Target, a DUF2249 domain-containing protein from Actinomycetes: MKSQLPLNETPTQPHAGACGCHSQQAELPTLDARAIVPRLRHAAILGALESLTPGEAMGLIAPHNPVPLLQQIGDKYGDGVEVSYLSEDPWTLKFTRV

Starting design, an antibody Fv: VH: QVQLQESGPGLVKPSETLSLTCTVSGFTVSDDAWHWVRQAPGKGLEWLGVILPSGQTRYNTPFTSRLTISVDTSKNQFSLKLSSVTAADTAVYYCARMSGLSLDHWGQGTLVTVSS VL: EIVLTQSPDFQSVTPKEKVTITCRASQSIYLVLHWYQQKPDQSPKLLIKHAKTLESGIPSRFSGSGSGTDFTLTINSLEAEDAATYYCQQTYDKIKTFGQGTKLEIK

Here is the predicted structure of the unmutated complex.
């Protein structure tokens, strides 16, 4: 089973430190679901999401529009997780734990 | 207070470029996806396109060659340019915010008439 | 392109009646269908998101159901203020589309 890398931060610029608004410019830790075998994707993604505390966010790169996953997240967290789409080629989403 | 407000000329000559701006307050324009939707008089809603936080755009098929959507983060605005307009482009133009996958905030709309 | 077909195009209704509007997608869009209300000379207003979820501030007489290709908006006990045109929209696909609209008028 190869799920050890999916929860890795993209580029190693952890602190641009530009202003007191660090949350806007910080690198978004991003999980690339394309690197996870299909049967384990939902569990890996939900586990990563559970690791976030309120105010934290993560990115997700997906091979397809991940609507079933979004339904699961909505069912589990309700309004406690905000979802936004960052791009469609590749499908890239941002989840913010509220 | 969250508001979206369209602005731009209400009259545009055929063959020219229709240019509209949506001013956003209460949200940061770079954080969300922003849509343009139009409605010809007496007709239904027609989706024009979207700009995503990444800067990626997607345009409805009939508009691919004529439509440009862009963002100005310094003014917290996004805009629409539609080139080579004809009378068929006469419509009320709405800007809208996408939250998740639904359009939860809409501007008031602005009528643009294409006429000689 | 995903085509959304609403039925009926027009309906004249009496207050207090139950109203049902349908939206059919040309292919599965899962639950990624939203309902908007547009009153005369106003902007559209989000009512129902993701087929079934009522938007904050929307009266409970509105409800949505369905998944896949067949979706329904229901207004239980219609109020006079509900006279409007109703649109479904899918945002599952990269090219977003609206249904053609359903106009409700009060008798």
């Amino acid at each position: 089973m190869k799920s050890q890398l999916p929860l890795n931060e993209t580029p190693t610029q952890p602190h641009a430190g530009a202003c007191g608004c660090h949350s806007q410019q910080a690198e978004l830790p991003t999980l690339d679901a394309r690197a996870i075998v299909p049967r384990l994707r939902h569990a890996a993604i939900l586990g990563a999401l559970e690791s976030l505390t309120p105010g934290e966010a993560m990115g997700l790169i997906a091979p397809h529009n991940p609507v079933p996953l979004l339904q699961q997240i909505g069912d589990k967290y309700g309004d406690g997780v905000e979802v936004s789409y960052l791009s469609e080629d590749p499908w890239t989403l941002k989840f913010t734990r509220v | 207070q969250v508001q979206l407000q369209e602005s731009g000329p209400g009259l545009v000559k055929p063959s020219e470029t229709l240019s509209l701006t949506c001013t956003v307050s209460g949200f940061t324009v770079s954080d969300d996806a922003w849509h343009w939707v139009r409605q010809a008089p007496g007709k239904g809603l027609e989706w024009l396109g979207v700009i995503l936080p990444s800067g990626q755009t997607r345009y409805n098929t009939p508009f691919t060659s004529r439509l440009t959507i862009s963002v100005d983060t310094s003014k917290n605005q996004f805009s629409l340019k539609l080139s080579s307009v004809t009378a068929a482009d006469t419509a009320v133009y709405y800007c809208a915010r996408m939250s998740g996958l639904s359009l939860d905030h809409w501007g008031q709309g602005t009528l643009v008439t294409v006429s000689s | 392109e995903i085509v959304l077909t609403q039925s009926p195009d027009f309906q004249s209704v009496t207050p207090k009646e139950k109203v049902t509007i349908t939206c059919r997608a040309s292919q599965s869009i899962y639950l990624v269908l939203h309902w908007y209300q547009q009153k005369p000379d106003q902007s559209p207003k989000l009512l129902i998101k993701h087929a079934k979820t009522l938007e904050s501030g929307i009266p409970s007489r509105f409800s949505g159901s369905g998944s896949g290709t067949d979706f329904t908006l229901t207004i239980n006990s219609l109020e006079a203020e509900d006279a409007a045109t109703y649109y479904c929209q899918q945002t599952y696909d990269k090219i977003k589309t609206f249904g053609q609209g359903t106009k409700l008028e009060i008798k």

The site comprises a target strand (Val83, Tyr85, Leu86, Ser87), the acidic loop that follows it (Glu88, Asp89, Trp91), and a helical patch (Val67, Pro68, Gln71) beside Asn65. Binder residues carry H: for the heavy chain or L: for the light chain, and target residues have no prefix. Numbering is sequential along each chain. Structures and binding outcomes alike are computed, not measured.

In the starting design, CDR-H2 lies along Leu86 to Glu88 and CDR-H3 rests against Tyr85. CDR-L1 covers the helix, while CDR-L3 reaches both Asn65 and the acidic loop. Each variant is built on, and compared with, the highest-ranked design so far, called the working design.

Once lysine is in place of H:Arg58, tyrosine in place of H:Gly100 and glutamine in place of L:Tyr30, the predicted interaction is weakened. In the working design, the arginine forms a salt bridge with Glu88, the glycine grazes Val83 and Tyr85, and L:Tyr30 lies against Val67 and Pro68. The variant cannot be placed reliably on the target, and no single substitution can be blamed.

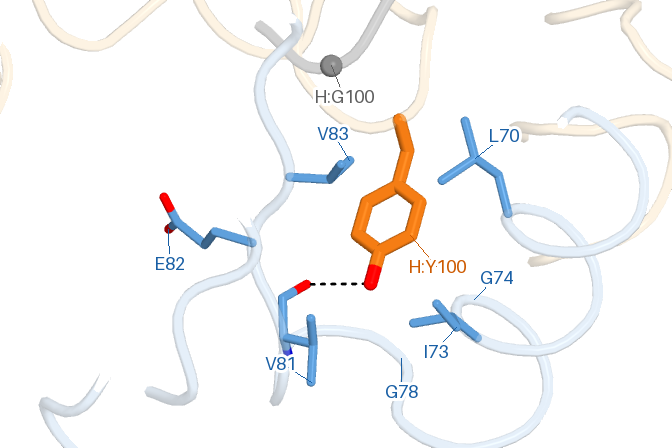
Tyrosine in place of H:Gly100 near Leu70, Ile73 and Val83, with the old residue gray, the new one orange and target residues blue. Each close-up shows one of several predicted models, with close polar atoms joined by dashes; the description keeps to bonds found in a majority of the models.

For the variant with alanine in place of H:Arg58, isoleucine in place of H:Leu101 and tryptophan in place of L:Tyr92, predicted affinity declines sharply. The original residues contact Glu88, Tyr85 and the Asn65/Val67 patch, respectively. Alanine cannot keep the salt bridge, but the new geometry is uncertain and the three effects cannot be separated.

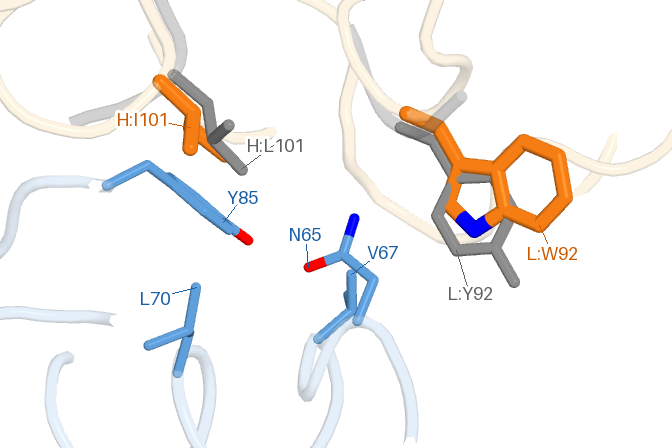
Tryptophan in place of L:Tyr92 and isoleucine in place of H:Leu101, with Asn65, Val67 and Tyr85.

Lysine in place of H:Gln56 is expected to give a far worse binder. The glutamine, in CDR-H2, sits against Ser87 and Glu88 and hydrogen-bonds to the Glu88 backbone. The variant has no dependable pose, which suggests that positive charge near the acidic loop cannot replace that fit.

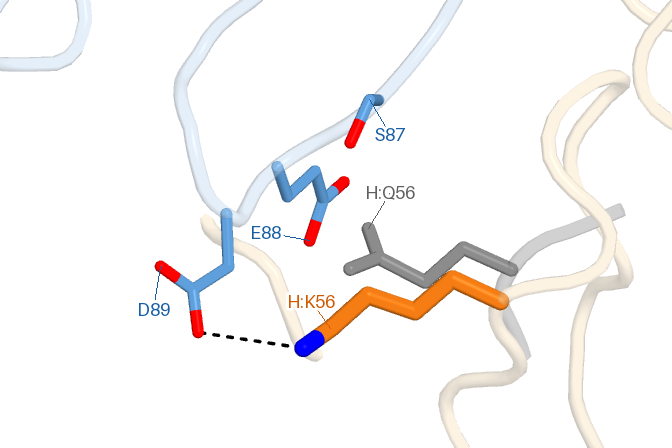
Lysine in place of H:Gln56, with Ser87, Glu88 and Asp89.

Modelled binding with lysine in place of H:Arg58, tyrosine in place of H:Gly100 and asparagine in place of L:Tyr92 worsens greatly. Asparagine lacks the ring of L:Tyr92, which meets Val67, but the new contacts are unresolved. The heavy-chain pair is shared with the first variant and may contribute to both losses, although neither substitution is tested alone.

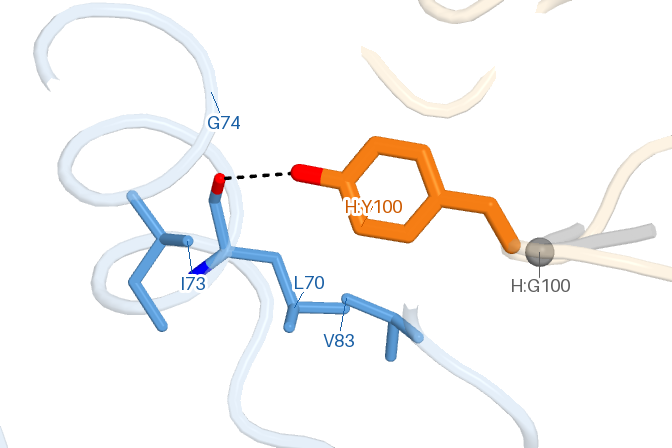
Tyrosine in place of H:Gly100, with Leu70, Ile73, Gly74 and Val83.

Introducing methionine in place of L:Lys94 is predicted to lower binding steeply. This CDR-L3 lysine contacts Glu88 and Trp91, hydrogen-bonds to the Glu88 backbone and forms a salt bridge with Asp89. Methionine has similar length, but its side chain neither carries charge nor donates hydrogen bonds, a plausible reason why no well-defined complex emerges.

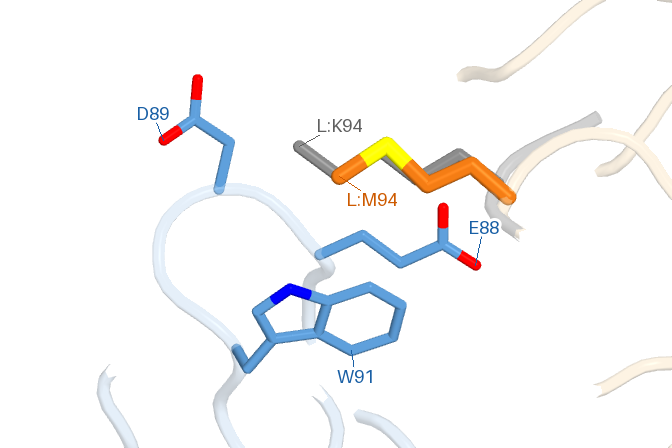
Methionine in place of L:Lys94, with Glu88, Asp89 and Trp91.

Lysine in place of H:Ser99 seems to help predicted binding. The serine, in CDR-H3, has no consistent partner, whereas the longer, positively charged lysine reaches Glu82 and forms a salt bridge. This added contact probably accounts for the gain, and the variant becomes the working design.

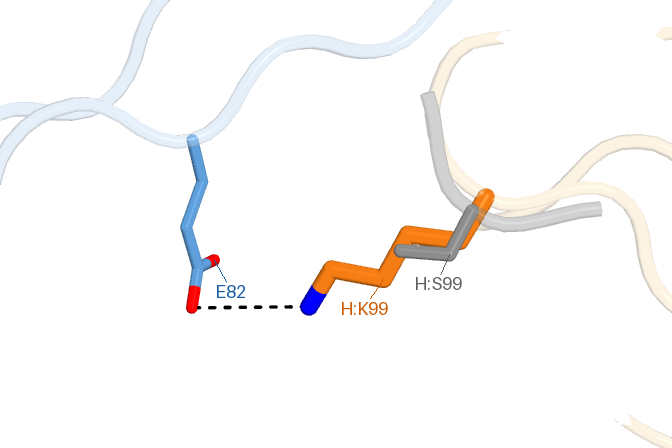
Lysine in place of H:Ser99, with Glu82.

Once glutamate is in place of H:Ser54, the computed interaction is undermined. The backbone-to-backbone hydrogen bond with Leu86 survives, but the serine's additional bond to that backbone gives way to simple packing. The small hydroxyl donor appears to matter, and a regained salt bridge between L:Lys94 and Asp89 does not compensate.

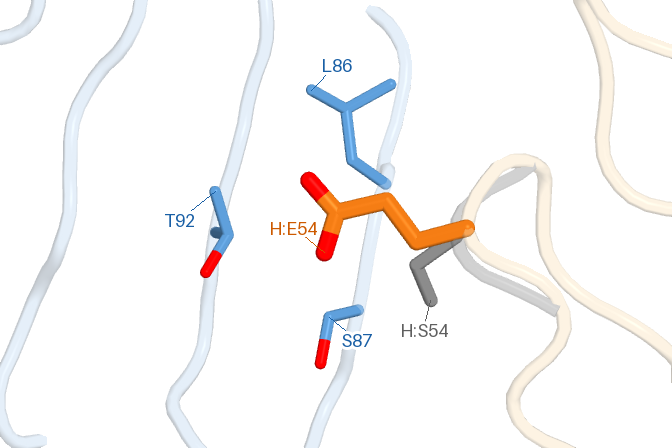
Glutamate in place of H:Ser54, with Leu86, Ser87 and Thr92.

For the variant with asparagine in place of H:Arg58, predicted affinity improves greatly. The salt bridge with Glu88 becomes a hydrogen bond, while H:Leu52 gains contact with Leu86, L:Tyr92 settles against Asn65, and L:Lys94 pairs with Asp89. The shorter, neutral side chain may let the surrounding loops seat more closely. The substitution is carried forward.

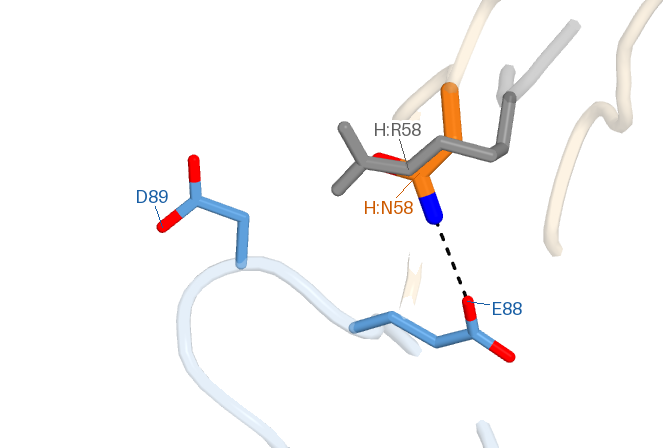
Asparagine in place of H:Arg58, with Glu88 and Asp89.

Proline in place of H:Ala33, glutamine in place of H:Met98 and arginine in place of L:Lys94 are together expected to give a better binder. Proline brushes Tyr85 where alanine had no stable contact, and the faint contact of H:98 shifts from Glu88 to Tyr85. Arginine stays against Glu88 and Trp91, trading the Asp89 salt bridge for a hydrogen bond to the Glu88 backbone. H:Leu52 also reaches Tyr85. Credit cannot be assigned individually, and all three enter the working design.

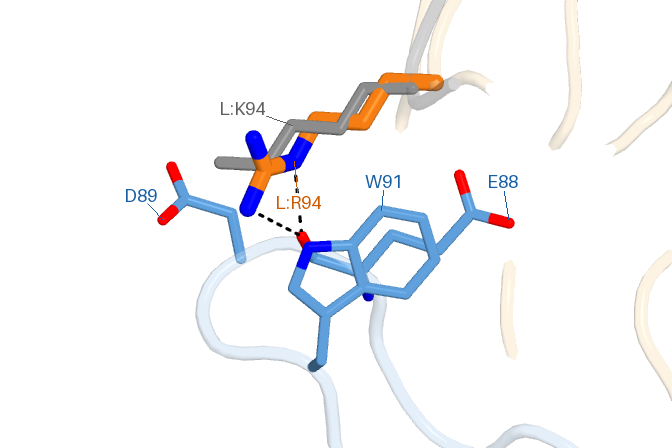
Arginine in place of L:Lys94, with Glu88, Asp89 and Trp91.

Modelled binding with tryptophan in place of H:Leu52 worsens severely. Tryptophan keeps the leucine's contacts from Tyr85 to Glu88 and adds a hydrogen bond to Glu88, while H:Asn58 gains packing there and H:Lys99 regains its Glu82 salt bridge. However, Glu88 loses its salt bridge with L:Lys96 and its packing against H:Gln56. The bulky ring may disturb more valuable contacts than it adds.

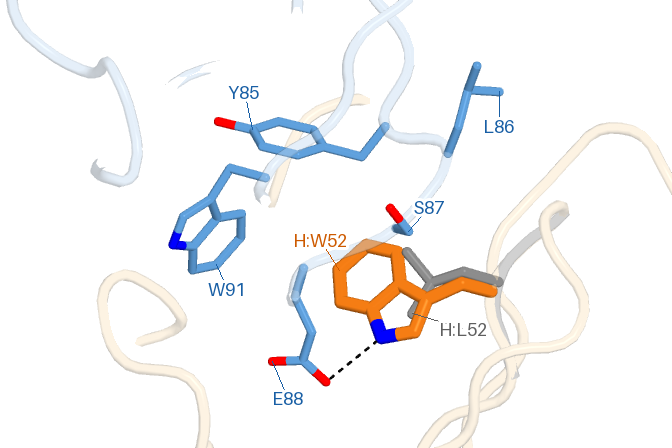
Tryptophan in place of H:Leu52, with Tyr85 to Glu88 and Trp91.

Introducing asparagine in place of H:Gln56 leaves predicted binding essentially intact. Glutamine here hydrogen-bonds to Ser87 and the backbones of Glu88 and Asp89. The shorter amide loses Asp89 but still touches Ser87 and bonds to the Glu88 backbone, which apparently suffices. The working design keeps glutamine.

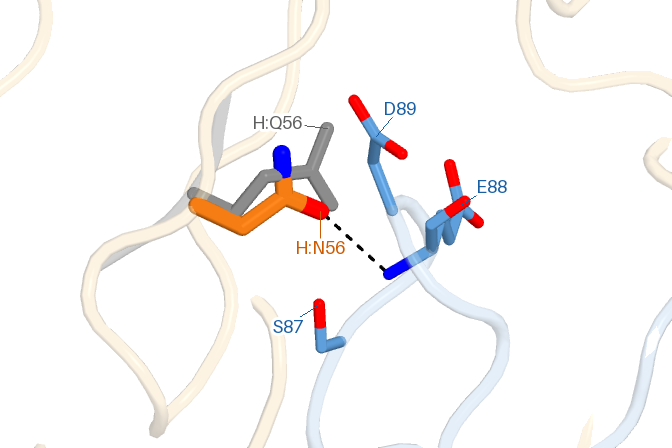
Asparagine in place of H:Gln56, with Ser87, Glu88 and Asp89.

Aspartate in place of H:Pro33, serine in place of H:Leu101 and tryptophan in place of L:Arg94 together seem to hurt computed binding badly. The Fv adopts a different pose, in which L:94 leaves Glu88 and Trp91 for Glu82. Serine keeps Tyr85 and hydrogen-bonds to Glu88, while aspartate finds no regular partner. These contacts belong to another binding mode and do not reveal which substitution drives the loss.

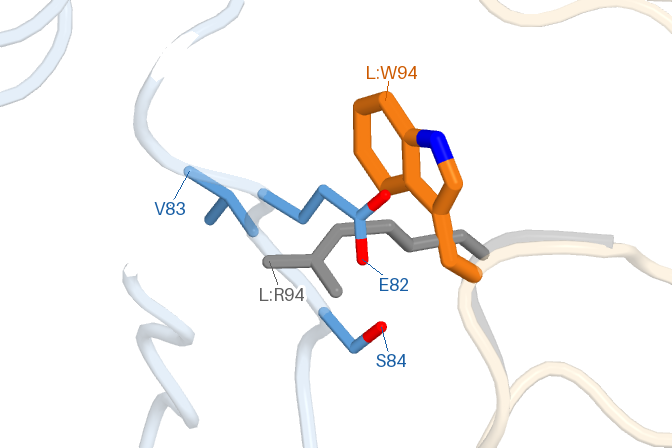
Tryptophan in place of L:Arg94, with Glu82, Val83 and Ser84, and the earlier binder superposed on the new pose.

Once lysine is in place of H:Leu52, the predicted interaction is greatly weakened. Leucine lies along Tyr85 to Glu88, whereas the variant has no trustworthy placement. Burying a charge in this closely packed position is probably costly, even with Glu88 nearby.

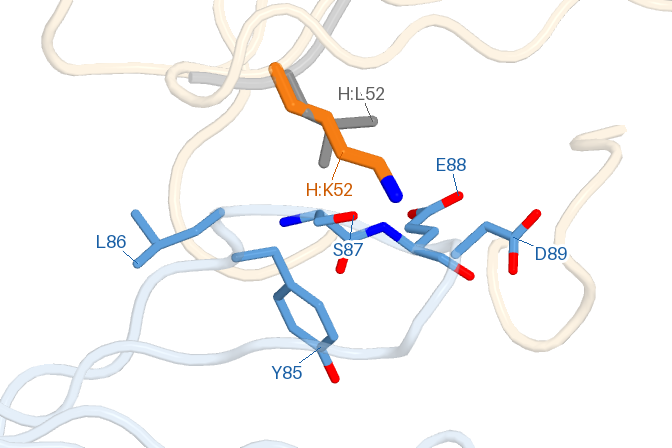
Lysine in place of H:Leu52, superposed on the earlier design's pose, with Tyr85 to Asp89.

For the variant with glycine in place of L:Tyr30, predicted affinity declines. Tyrosine covers Val67 and Pro68 on the helix, and glycine makes no lasting contact. Loss of this hydrophobic packing is the likely cause.

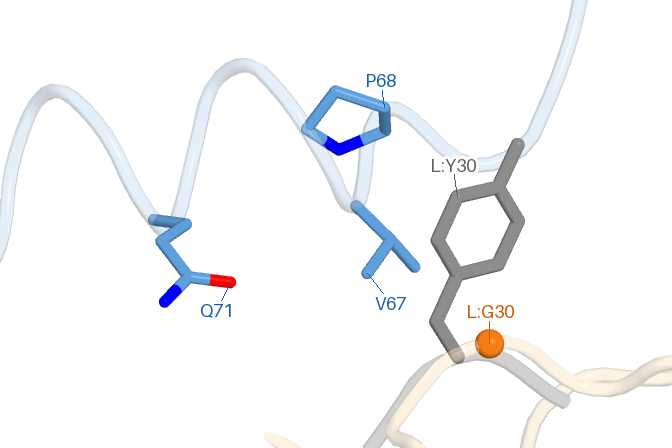
Glycine in place of L:Tyr30, with Val67, Pro68 and Gln71.

Phenylalanine in place of L:Tyr30 is expected to be a neutral change. It retains the contacts with Val67 and Pro68. Taken with the glycine result, this suggests that the ring does the work and the hydroxyl is dispensable. Tyrosine stays in the working design.

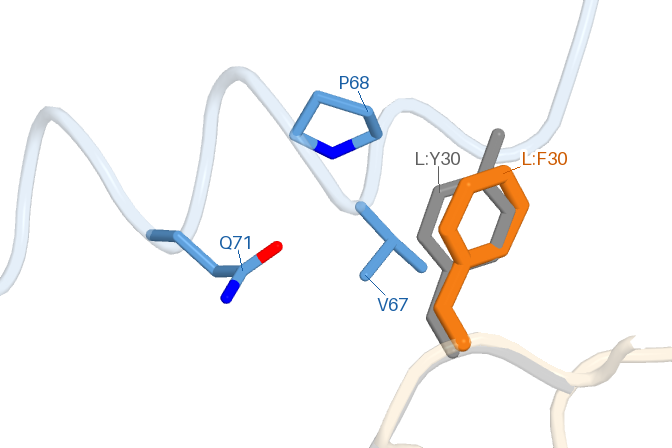
Phenylalanine in place of L:Tyr30, with Val67, Pro68 and Gln71.

Modelled binding with isoleucine in place of H:Leu52 worsens sharply. The leucine's packing along Tyr85 to Glu88 gives way to an uncertain pose, so no new contacts explain the result. Isoleucine is similarly hydrophobic but branches closer to the backbone, which points to a strict shape requirement.

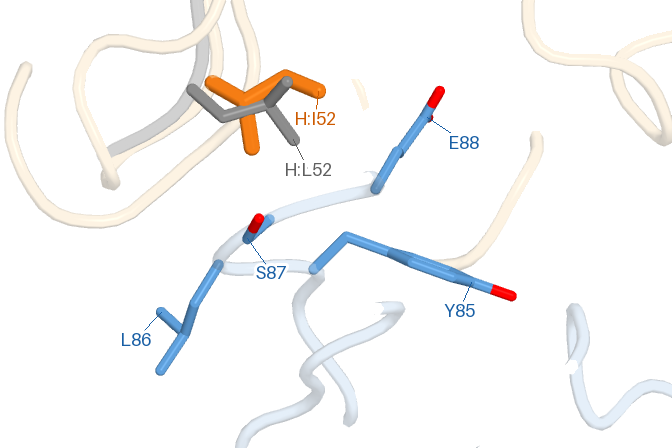
Isoleucine in place of H:Leu52, with Tyr85 to Glu88.

Introducing threonine in place of H:Leu101 leaves predicted binding about the same. Both residues rest against Tyr85, so this contact appears to tolerate a smaller, more polar side chain. Leucine is retained.

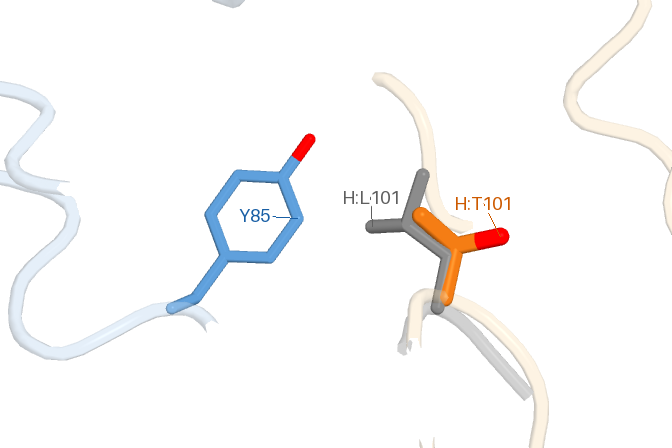
Threonine in place of H:Leu101, with Tyr85.

Arginine in place of H:Asn58 seems to hurt predicted binding. It restores the original salt bridge with Glu88 at the expense of the asparagine's hydrogen bond. This agrees with the earlier exchange in the opposite direction and suggests that fit outweighs charge pairing here. Asparagine stays.

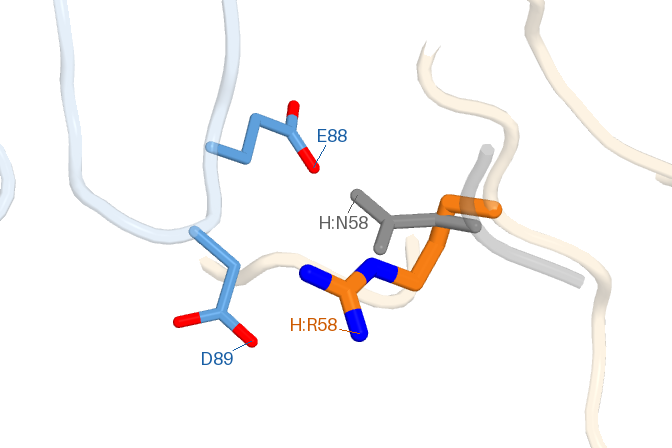
Arginine in place of H:Asn58, with Glu88 and Asp89.

The best design overall carries H:Pro33, H:Asn58, H:Gln98, H:Lys99 and L:Arg94. Its interface is modelled with confidence, and its predicted binding is far better than that of the starting design.

Final design: VH: QVQLQESGPGLVKPSETLSLTCTVSGFTVSDDPWHWVRQAPGKGLEWLGVILPSGQTNYNTPFTSRLTISVDTSKNQFSLKLSSVTAADTAVYYCARQKGLSLDHWGQGTLVTVSS VL: EIVLTQSPDFQSVTPKEKVTITCRASQSIYLVLHWYQQKPDQSPKLLIKHAKTLESGIPSRFSGSGSGTDFTLTINSLEAEDAATYYCQQTYDRIKTFGQGTKLEIK

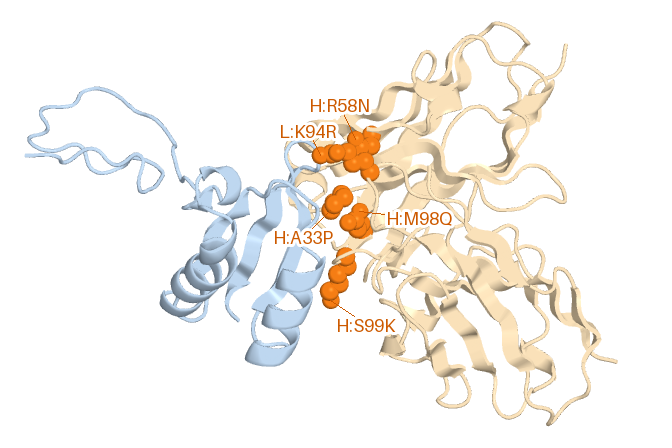
The final complex, with the target pale blue, the binder pale orange and side chains that differ from the start as orange spheres.

The predictions favor a binder that closely fits the stretch from Tyr85 to Asp89, with Glu88 as its focus. Along the strand, they favor leucine at H:52 and a small hydrogen-bond donor at H:54, with H:Pro53 against Leu86 and leucine or threonine at H:101 against Tyr85. Around the acidic loop, they favor neutral amides at H:56 and H:58 and a long, basic side chain at L:94, while L:Lys96 supplies the salt bridge to Glu88. The helix suits an aromatic ring at L:30, supported by L:Leu31, L:Val32 and L:Tyr92. Lysine is also favored at H:99, although its Glu82 salt bridge is not a steady feature of the final interface.

The predictions disfavor added bulk, positive charge or altered branching at H:52, glutamate at H:54, methionine at L:94 and removal of the ring at L:30. They also disfavor lysine at H:56 and arginine at H:58, so although the site is acidic, positive charge is expected to help only at particular positions.